Interviewer: What is the target, and what is its site like?

Designer: It is a putative antitoxin of the YdaS/YdaT family from Oxalobacteraceae, possibly just one domain of the protein. The site is mostly helical and mixes hydrophobic, polar and charged side chains. All the structures and binding effects discussed here are computed predictions, not measurements.

Interviewer: Here is the target sequence: MSPKSKSHTGIAAAVAAAGTQDKLAKDLGVTQPAVQKWCKQGWVPLMRAGQIEALYNISRTRLANPKIVALLGTTSKAAT

The starting binder is a nanobody of 122 residues: QVQLQESGGGLVQAGGSLRLSCAVSGSYSSIRVMDWYRQAPGKQRELVASLLYTGSALYADSVKGRFTITRDNAKNTVYLQMNSLKPEDTAVYYCHARLPPSSSRPPIPHYWGQGTQVTVSS

Co-folded model of the target and the binder:
């Protein structure tokens, strides 16, 4: 699976839920270039992942840096 | 429709502690995210801590282990306990709330307090 297919990332889902990158930026109180950077890299900082999850109901595990999520993976699903 | 009022700022020596309060009032159904931001002179405003409606708390790396965000539902107040303060924590601290999305699309309603000054002397 190529990492170039960003349409299934959590940040892509957040942009789709907001409508545009600019609208998502306004909802989060950040700049549109910051959202564009997140879209390009495919993940958001962990604090923003939690906020987006709380606002748009998108799992933070789909939003955060996959390397960080993998390091914390032993606690995934622990809230069940 | 949401008003936020910060208090508890002031001058404190390095290594000291302060507790900031954010009293929440007005007419609203729920708040999804309560944040503290800070802005030092000449710097961009930065996110310091977030308290999610689930009870989960998130912190910037620069304050982890020193700052704690909590909520007292009975007083409708959010707190930021700041311990082991450093001169670099000097800033105006802002409380910020984000409400759930309405049936309409963005923007999500959000509200700011007026800020409270924290000054940490060496």
């Amino acid at each position: 699976m190529s990492p170039k297919s960003k349409s299934h990332t959590g940040i892509a889902a957040a942009v789709a839920a907001a409508g545009t990158q600019d609208k998502l930026a306004k909802d989060l109180g950040v700049t549109q270039p910051a959202v564009q950077k997140w879209c390009k890299q495919g993940w958001v900082p962990l604090m923003r992942a939690g906020q987006i999850e709380a606002l748009y109901n998108i799992s933070r595990t789909r939003l955060a840096n996959p390397k960080i999520v993998a390091l914390l993976g032993t606690t995934s699903k622990a809230a069940t | 429709q949401v008003q936020l009022q910060e208090s508890g700022g002031g001058l404190v020596q390095a290594g000291g502690s302060l507790r900031l309060s954010c009293a929440v009032s007005g007419s609203y159904s729920s708040i999804r995210v309560m944040d503290w931001y800070r802005q030092a002179p000449g710097k961009q405003r930065e996110l310091v801590a977030s308290l999610l409606y689930t009870g989960s708390a998130l912190y910037a790396d620069s304050v982890k282990g020193r700052f704690t965000i909590t909520r007292d539902n009975a007083k409708n107040t959010v707190y930021l306990q700041m311990n082991s303060l450093k001169p670099e924590d000097t800033a105006v601290y802002y409380c910020h709330a984000r409400l759930p999305p309405s049936s309409s699309r963005p923007p999500i309603p959000h509200y700011w307090g007026q800020g409270t000054q924290v000054t940490v002397s060496s």

Numbering runs sequentially along each chain, with no antibody scheme. What does the binder mutation L52→G do in CDR2?

Designer: It comes out behind the starting design in the prediction. Glycine removes a hydrophobic side chain and frees the backbone, but neither design has a reliable placement on the target, so I cannot name a lost contact.

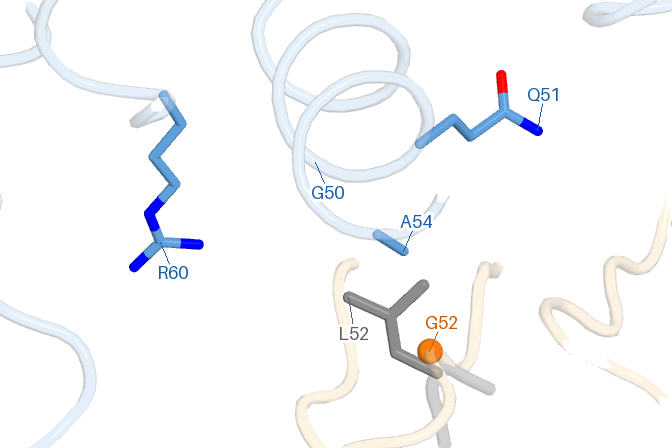
L52→G near target G50, Q51, A54 and R60, with the old side chain gray, the new residue orange and target residues blue. Dashes in these pictures mark polar contacts in a single prediction; a bond that most other predictions lack is treated as absent in the text.

Interviewer: What about R32→P in CDR1?

Designer: Predicted affinity decreases from the start. Proline takes away a positive charge and restricts the loop's backbone. With the docking uncertain before and after, either could matter.

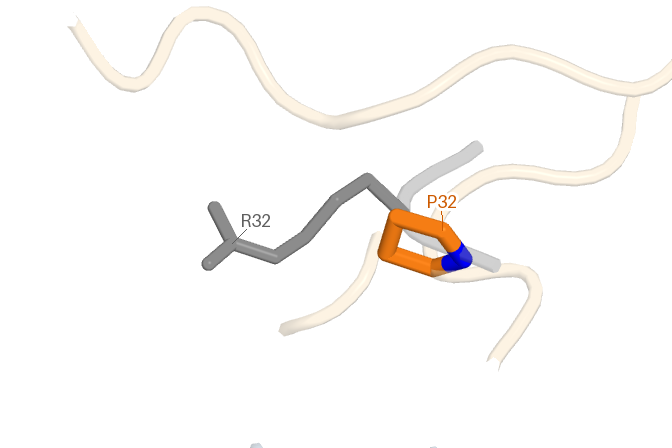
R32→P, with the old binder laid onto the new pose and no target residue close enough to draw.

Interviewer: And S50→R together with L58→Y, both in CDR2?

Designer: The pair is predicted to weaken binding, so the start remains the current lead. Both side chains grow, one adding charge and the other an aromatic ring, yet no dependable binding geometry emerges.

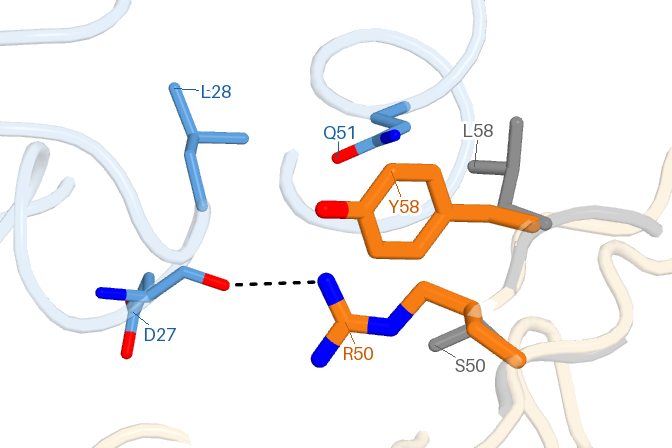
S50→R and L58→Y with target D27, L28 and Q51, the old binder laid onto the new pose.

Interviewer: How does V33→N in CDR1 fare alongside I108→T in CDR3?

Designer: It comes out behind the current lead in the prediction. Both mutations replace branched hydrocarbons with polar groups. Losing hydrophobic surface may be the cost, though the complex is too uncertain to show it.

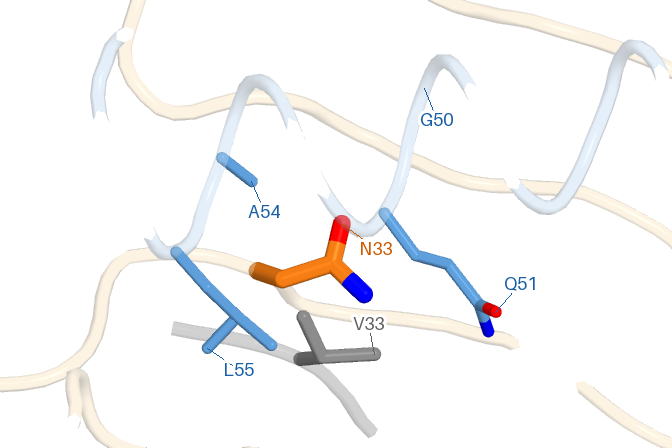
V33→N with target G50, Q51, A54 and L55.

Interviewer: What happens with L58→F alone?

Designer: Predicted affinity is essentially unchanged, and leucine stays. Phenylalanine keeps this CDR2 position hydrophobic while changing its shape, and the binder's placement remains unsettled.

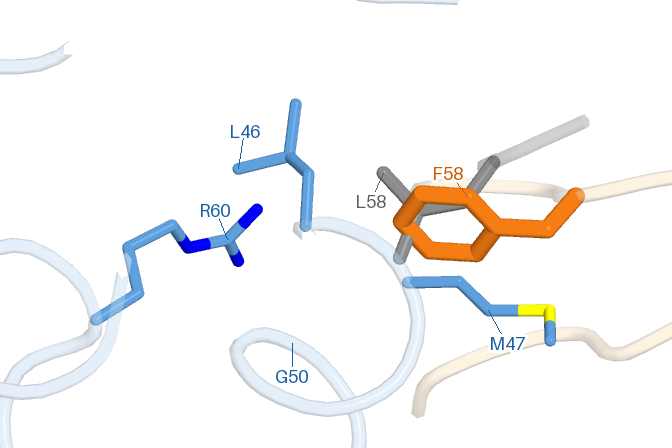
L58→F with target L46, M47, G50 and R60.

Interviewer: This round combines Y53→F and S56→R in CDR2. What is the result?

Designer: They are predicted to weaken binding relative to the start. One removes a ring hydroxyl, and the other puts a long, charged side chain in place of a small one. There are no trustworthy contacts to explain the decline.

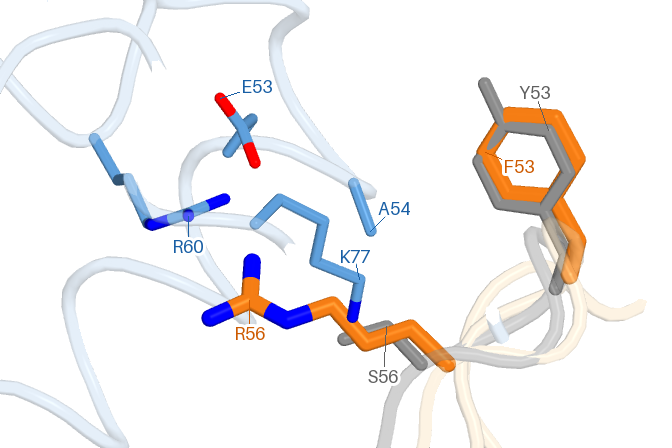
Y53→F and S56→R with target E53, A54, R60 and K77.

Interviewer: And D35→A in CDR1?

Designer: Predicted affinity decreases. Alanine cannot accept hydrogen bonds through its side chain as aspartate can, but neither model is reliable enough to identify a partner.

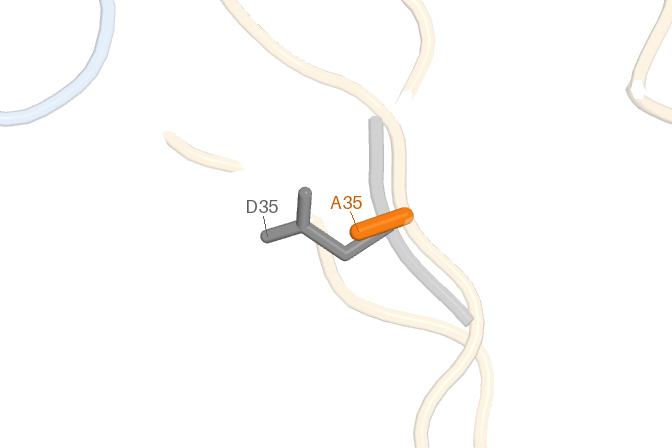
D35→A, with the old binder laid onto the new pose and no target residue near enough to show.

Interviewer: What do S50→G and L52→I do together?

Designer: They come out behind in the prediction, leaving the start as the current lead. CDR2 loses a hydroxyl and has a hydrophobic branch moved closer to its backbone. How either version meets the target is unclear.

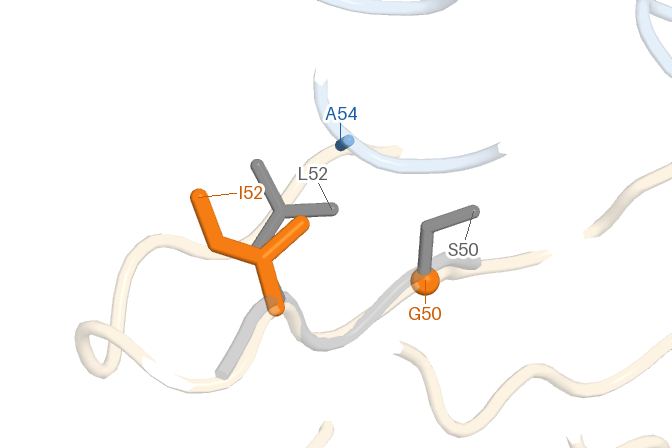
S50→G and L52→I with target A54, the old binder laid onto the new pose.

Interviewer: What about P100→R with P107→W in CDR3?

Designer: Predicted affinity increases greatly, and this becomes the current lead. The binder now has a credible placement, with its W107 resting against target K23, whose long hydrocarbon stem suits an aromatic ring. Binder R100 has no consistent partner. Removing two prolines may also let the loop adopt a better shape, but neither mutation can be credited separately.

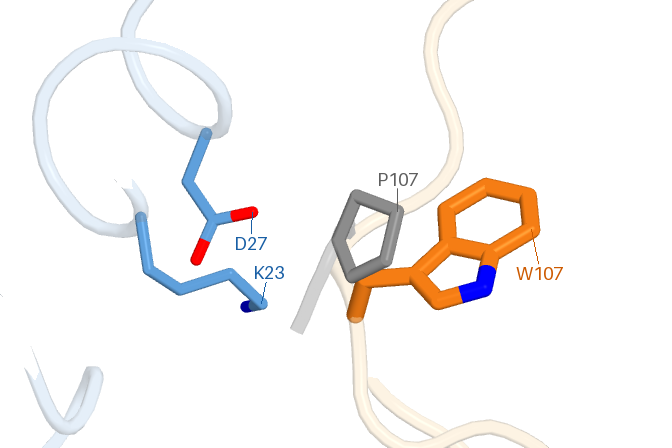
P107→W with target K23 and D27.

Interviewer: With those carried forward, what does H110→N do in CDR3?

Designer: The modelled interface improves, so the mutation is kept. The contacts do not explain why. Binder H110 hydrogen-bonds to the backbone of target K26 and D27, whereas the smaller asparagine makes no lasting contact at this stage. A hydrogen bond from binder R98 to target Q51 disappears too.

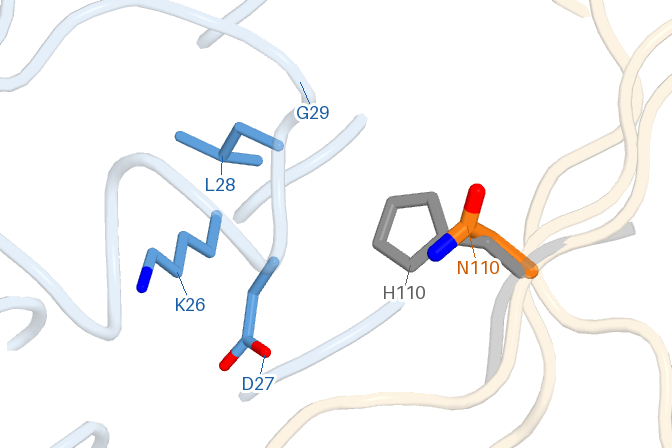
H110→N with target K26, D27, L28 and G29.

Interviewer: How does S56→F in CDR2 compare with that design?

Designer: It comes out far behind in the prediction. The serine hydrogen-bonds to target R60, while phenylalanine only lies against it. Binder I108 gains packing with target Y56, but that does not compensate. I infer that a small polar group suits this spot better than a bulky ring.

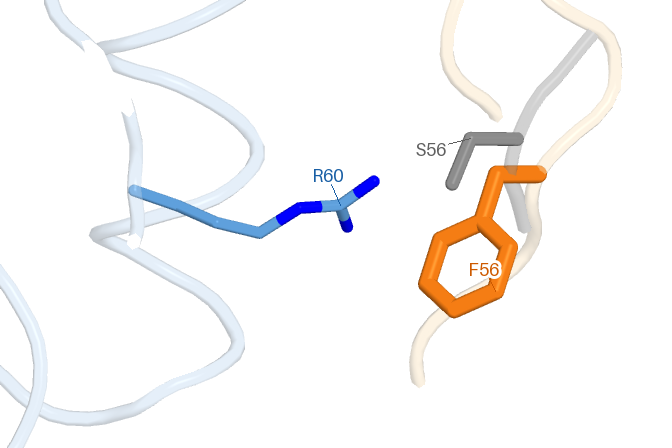
S56→F with target R60.

Interviewer: And L99→P in CDR3?

Designer: Predicted affinity decreases sharply, and the current lead stands. Either residue only grazes target L55, and the binder's framework Y37 even gains a hydrogen bond to target R48. Direct contacts give no explanation, though proline might constrain this version of the loop unfavorably.

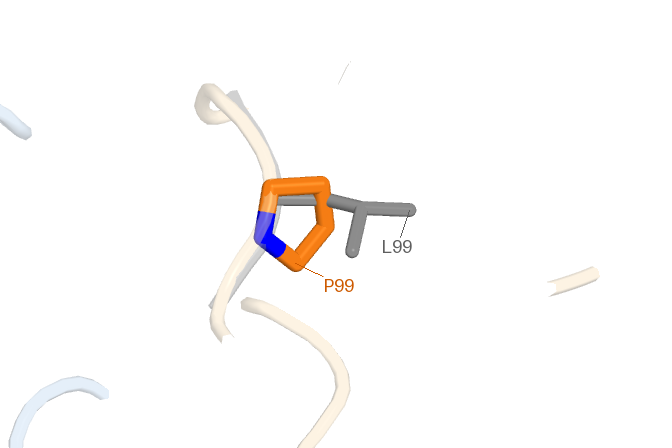
L99→P, with no target residue close enough to draw.

Interviewer: What does P101→V do in the same loop?

Designer: The modelled interface deteriorates greatly. The proline sits against target L55, which valine hardly reaches, and binder S56 loses its hydrogen bond to target R60. New contacts from binder Y37 to target R48 and from binder I108 to target Y56 do not rescue it. The proline ring may supply both packing and a useful bend.

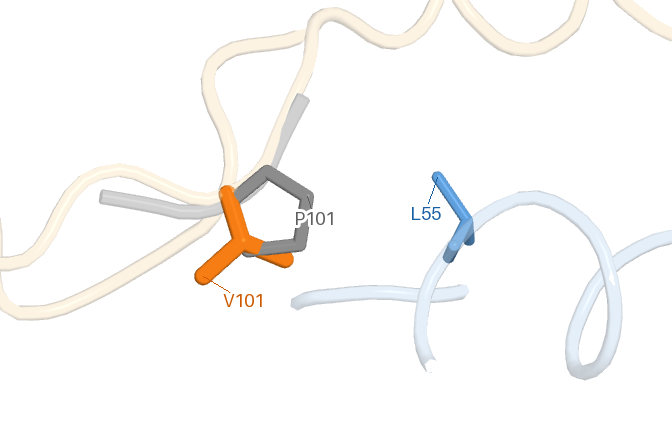
P101→V with target L55.

Interviewer: What happens when S56→F and L99→P are combined?

Designer: Together they are predicted to weaken binding severely. In the current lead, binder S56 bonds to target R60 and binder L99 brushes target L55. The variant cannot be placed reliably at all, so neither mutation appears to offset the other.

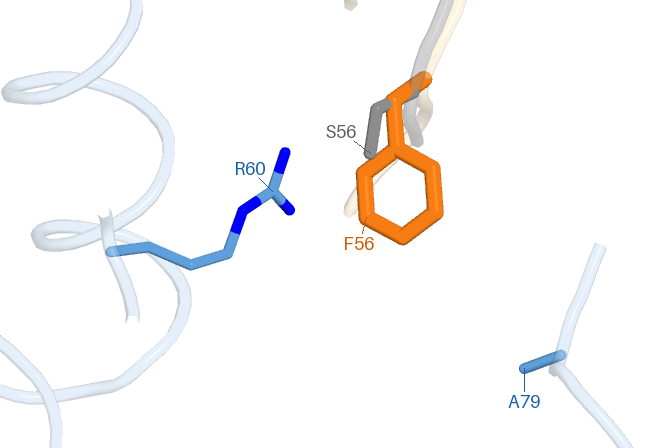
S56→F with target R60 and A79.

Interviewer: How about L52→A in CDR2 with I108→V in CDR3?

Designer: That pair comes out behind in the prediction. Binder L52 covers target G50 and A54, while alanine just skims A54. At binder position 108, valine keeps the backbone hydrogen bond and packing with target D27 but loses target L55.

Elsewhere, binder L58 gains contact with target L46, binder S50 loses its hydrogen bond to target Q51, and binder W107 leaves target K23. Both shorter side chains probably fill the interface less well, although their effects cannot be separated.

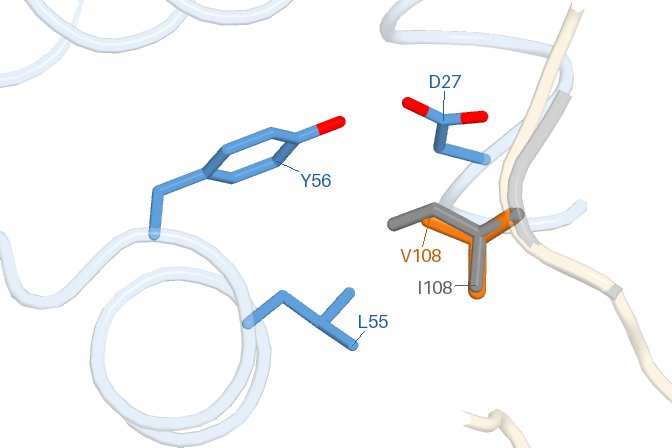
I108→V with target D27, L55 and Y56.

Interviewer: What is the effect of D35→S in CDR1?

Designer: Predicted affinity decreases steeply. Binder D35 hydrogen-bonds to target Q51 in the current lead, and with serine the docking becomes uncertain. Alanine also fares worse here in the starting design, which suggests that the position needs aspartate's reach or charge, and that a short hydroxyl is no substitute.

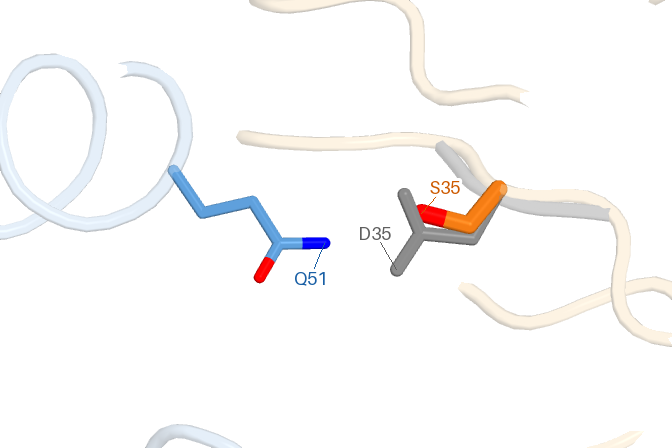
D35→S with target Q51, the variant laid onto the earlier design's pose.

Interviewer: And R98→M together with L99→P in CDR3?

Designer: The pair is predicted to strengthen binding, and both join the current lead. Binder R98 hydrogen-bonds to the backbone of target D27 and L28 and lies against target L28 and L55, but its positive charge is close to target R48. Methionine gives up those bonds and fits against target L28, Q51 and L55 without that charge. Binder P99, like the leucine, scarcely meets target L55.

Binder R32 gains packing with target A54, binder Y37 bonds to target R48, and binder P101 shifts from target L55 to Y56. The bond from binder S50 to target Q51 goes, as does the packing of binder W107 with target K23.

Interviewer: How does that square with L99→P alone?

Designer: Those two variants differ only at binder position 98, so methionine helps in the prediction when P99 is present, plausibly by easing repulsion while preserving hydrophobic contact. Whether proline adds anything beside methionine is unknown.

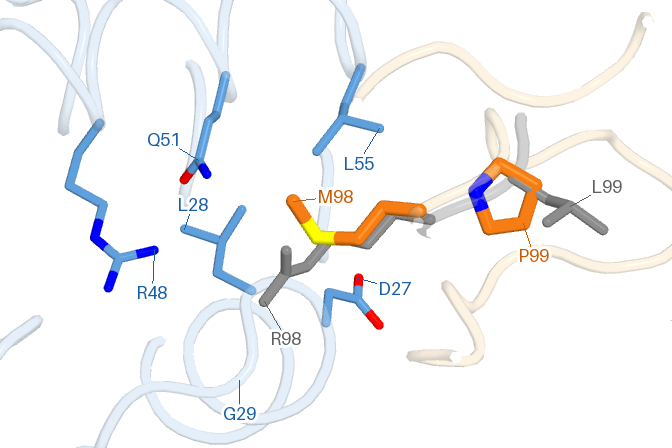
R98→M and L99→P with target D27, L28, G29, R48, Q51 and L55.

Interviewer: What about S50→Y with Y53→G in CDR2?

Designer: The modelled interface deteriorates badly, and neither is kept. Beforehand, binder S50 lightly touches target M47 and Q51, and binder Y53 rests on target A54. Afterwards there is no dependable placement. Tyrosine may crowd the first position while glycine strips packing from the second, but either could dominate.

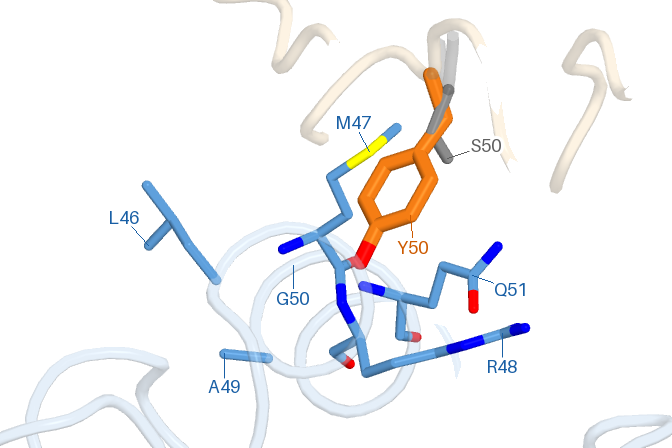
S50→Y with target L46, M47, R48, A49, G50 and Q51, the variant laid onto the earlier design's pose.

Interviewer: Which design is best overall?

Designer: The one carrying R98→M, L99→P, P100→R, P107→W and H110→N. It comes out far ahead of the start in the prediction, with a confidently modelled interface. Its sequence is: QVQLQESGGGLVQAGGSLRLSCAVSGSYSSIRVMDWYRQAPGKQRELVASLLYTGSALYADSVKGRFTITRDNAKNTVYLQMNSLKPEDTAVYYCHAMPRPSSSRPWIPNYWGQGTQVTVSS

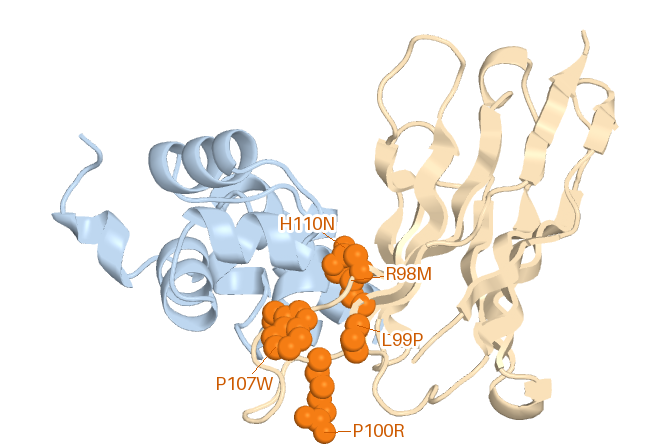
The whole final complex, with the target pale blue, the binder pale orange and side chains that differ from the start as orange spheres.

Interviewer: So what does this target want from a binder?

Designer: The predictions favor hydrophobic coverage around target L55, supplied by binder V33, M98 and I108, with binder P101 and I108 against target Y56. They favor substantial side chains over target A54, supplied by binder R32, L52 and Y53, while binder L47 and L58 cover target M47.

Hydrogen bonds complement that packing. Binder D35 pairs with target Q51, binder Y37 with target R48, and binder R32 and N110 with the backbone of target A54 and D27, respectively. The binder's own backbone at P106 and I108 bonds to target K23 and D27. Binder R100 and W107 arrive with the large predicted gain yet are not among the final contacts, so their role may lie in shaping CDR3.

On the binder, the predictions favor keeping aspartate at 35, proline at 101, small polar serines at 50 and 56, and full-sized hydrophobic side chains at 33, 52 and 108, though the evidence for 33, 50 and 108 comes from paired mutations. They argue against proline at 32, a bulky ring at 56, and proline at 99 while position 98 still holds a positive charge near target R48.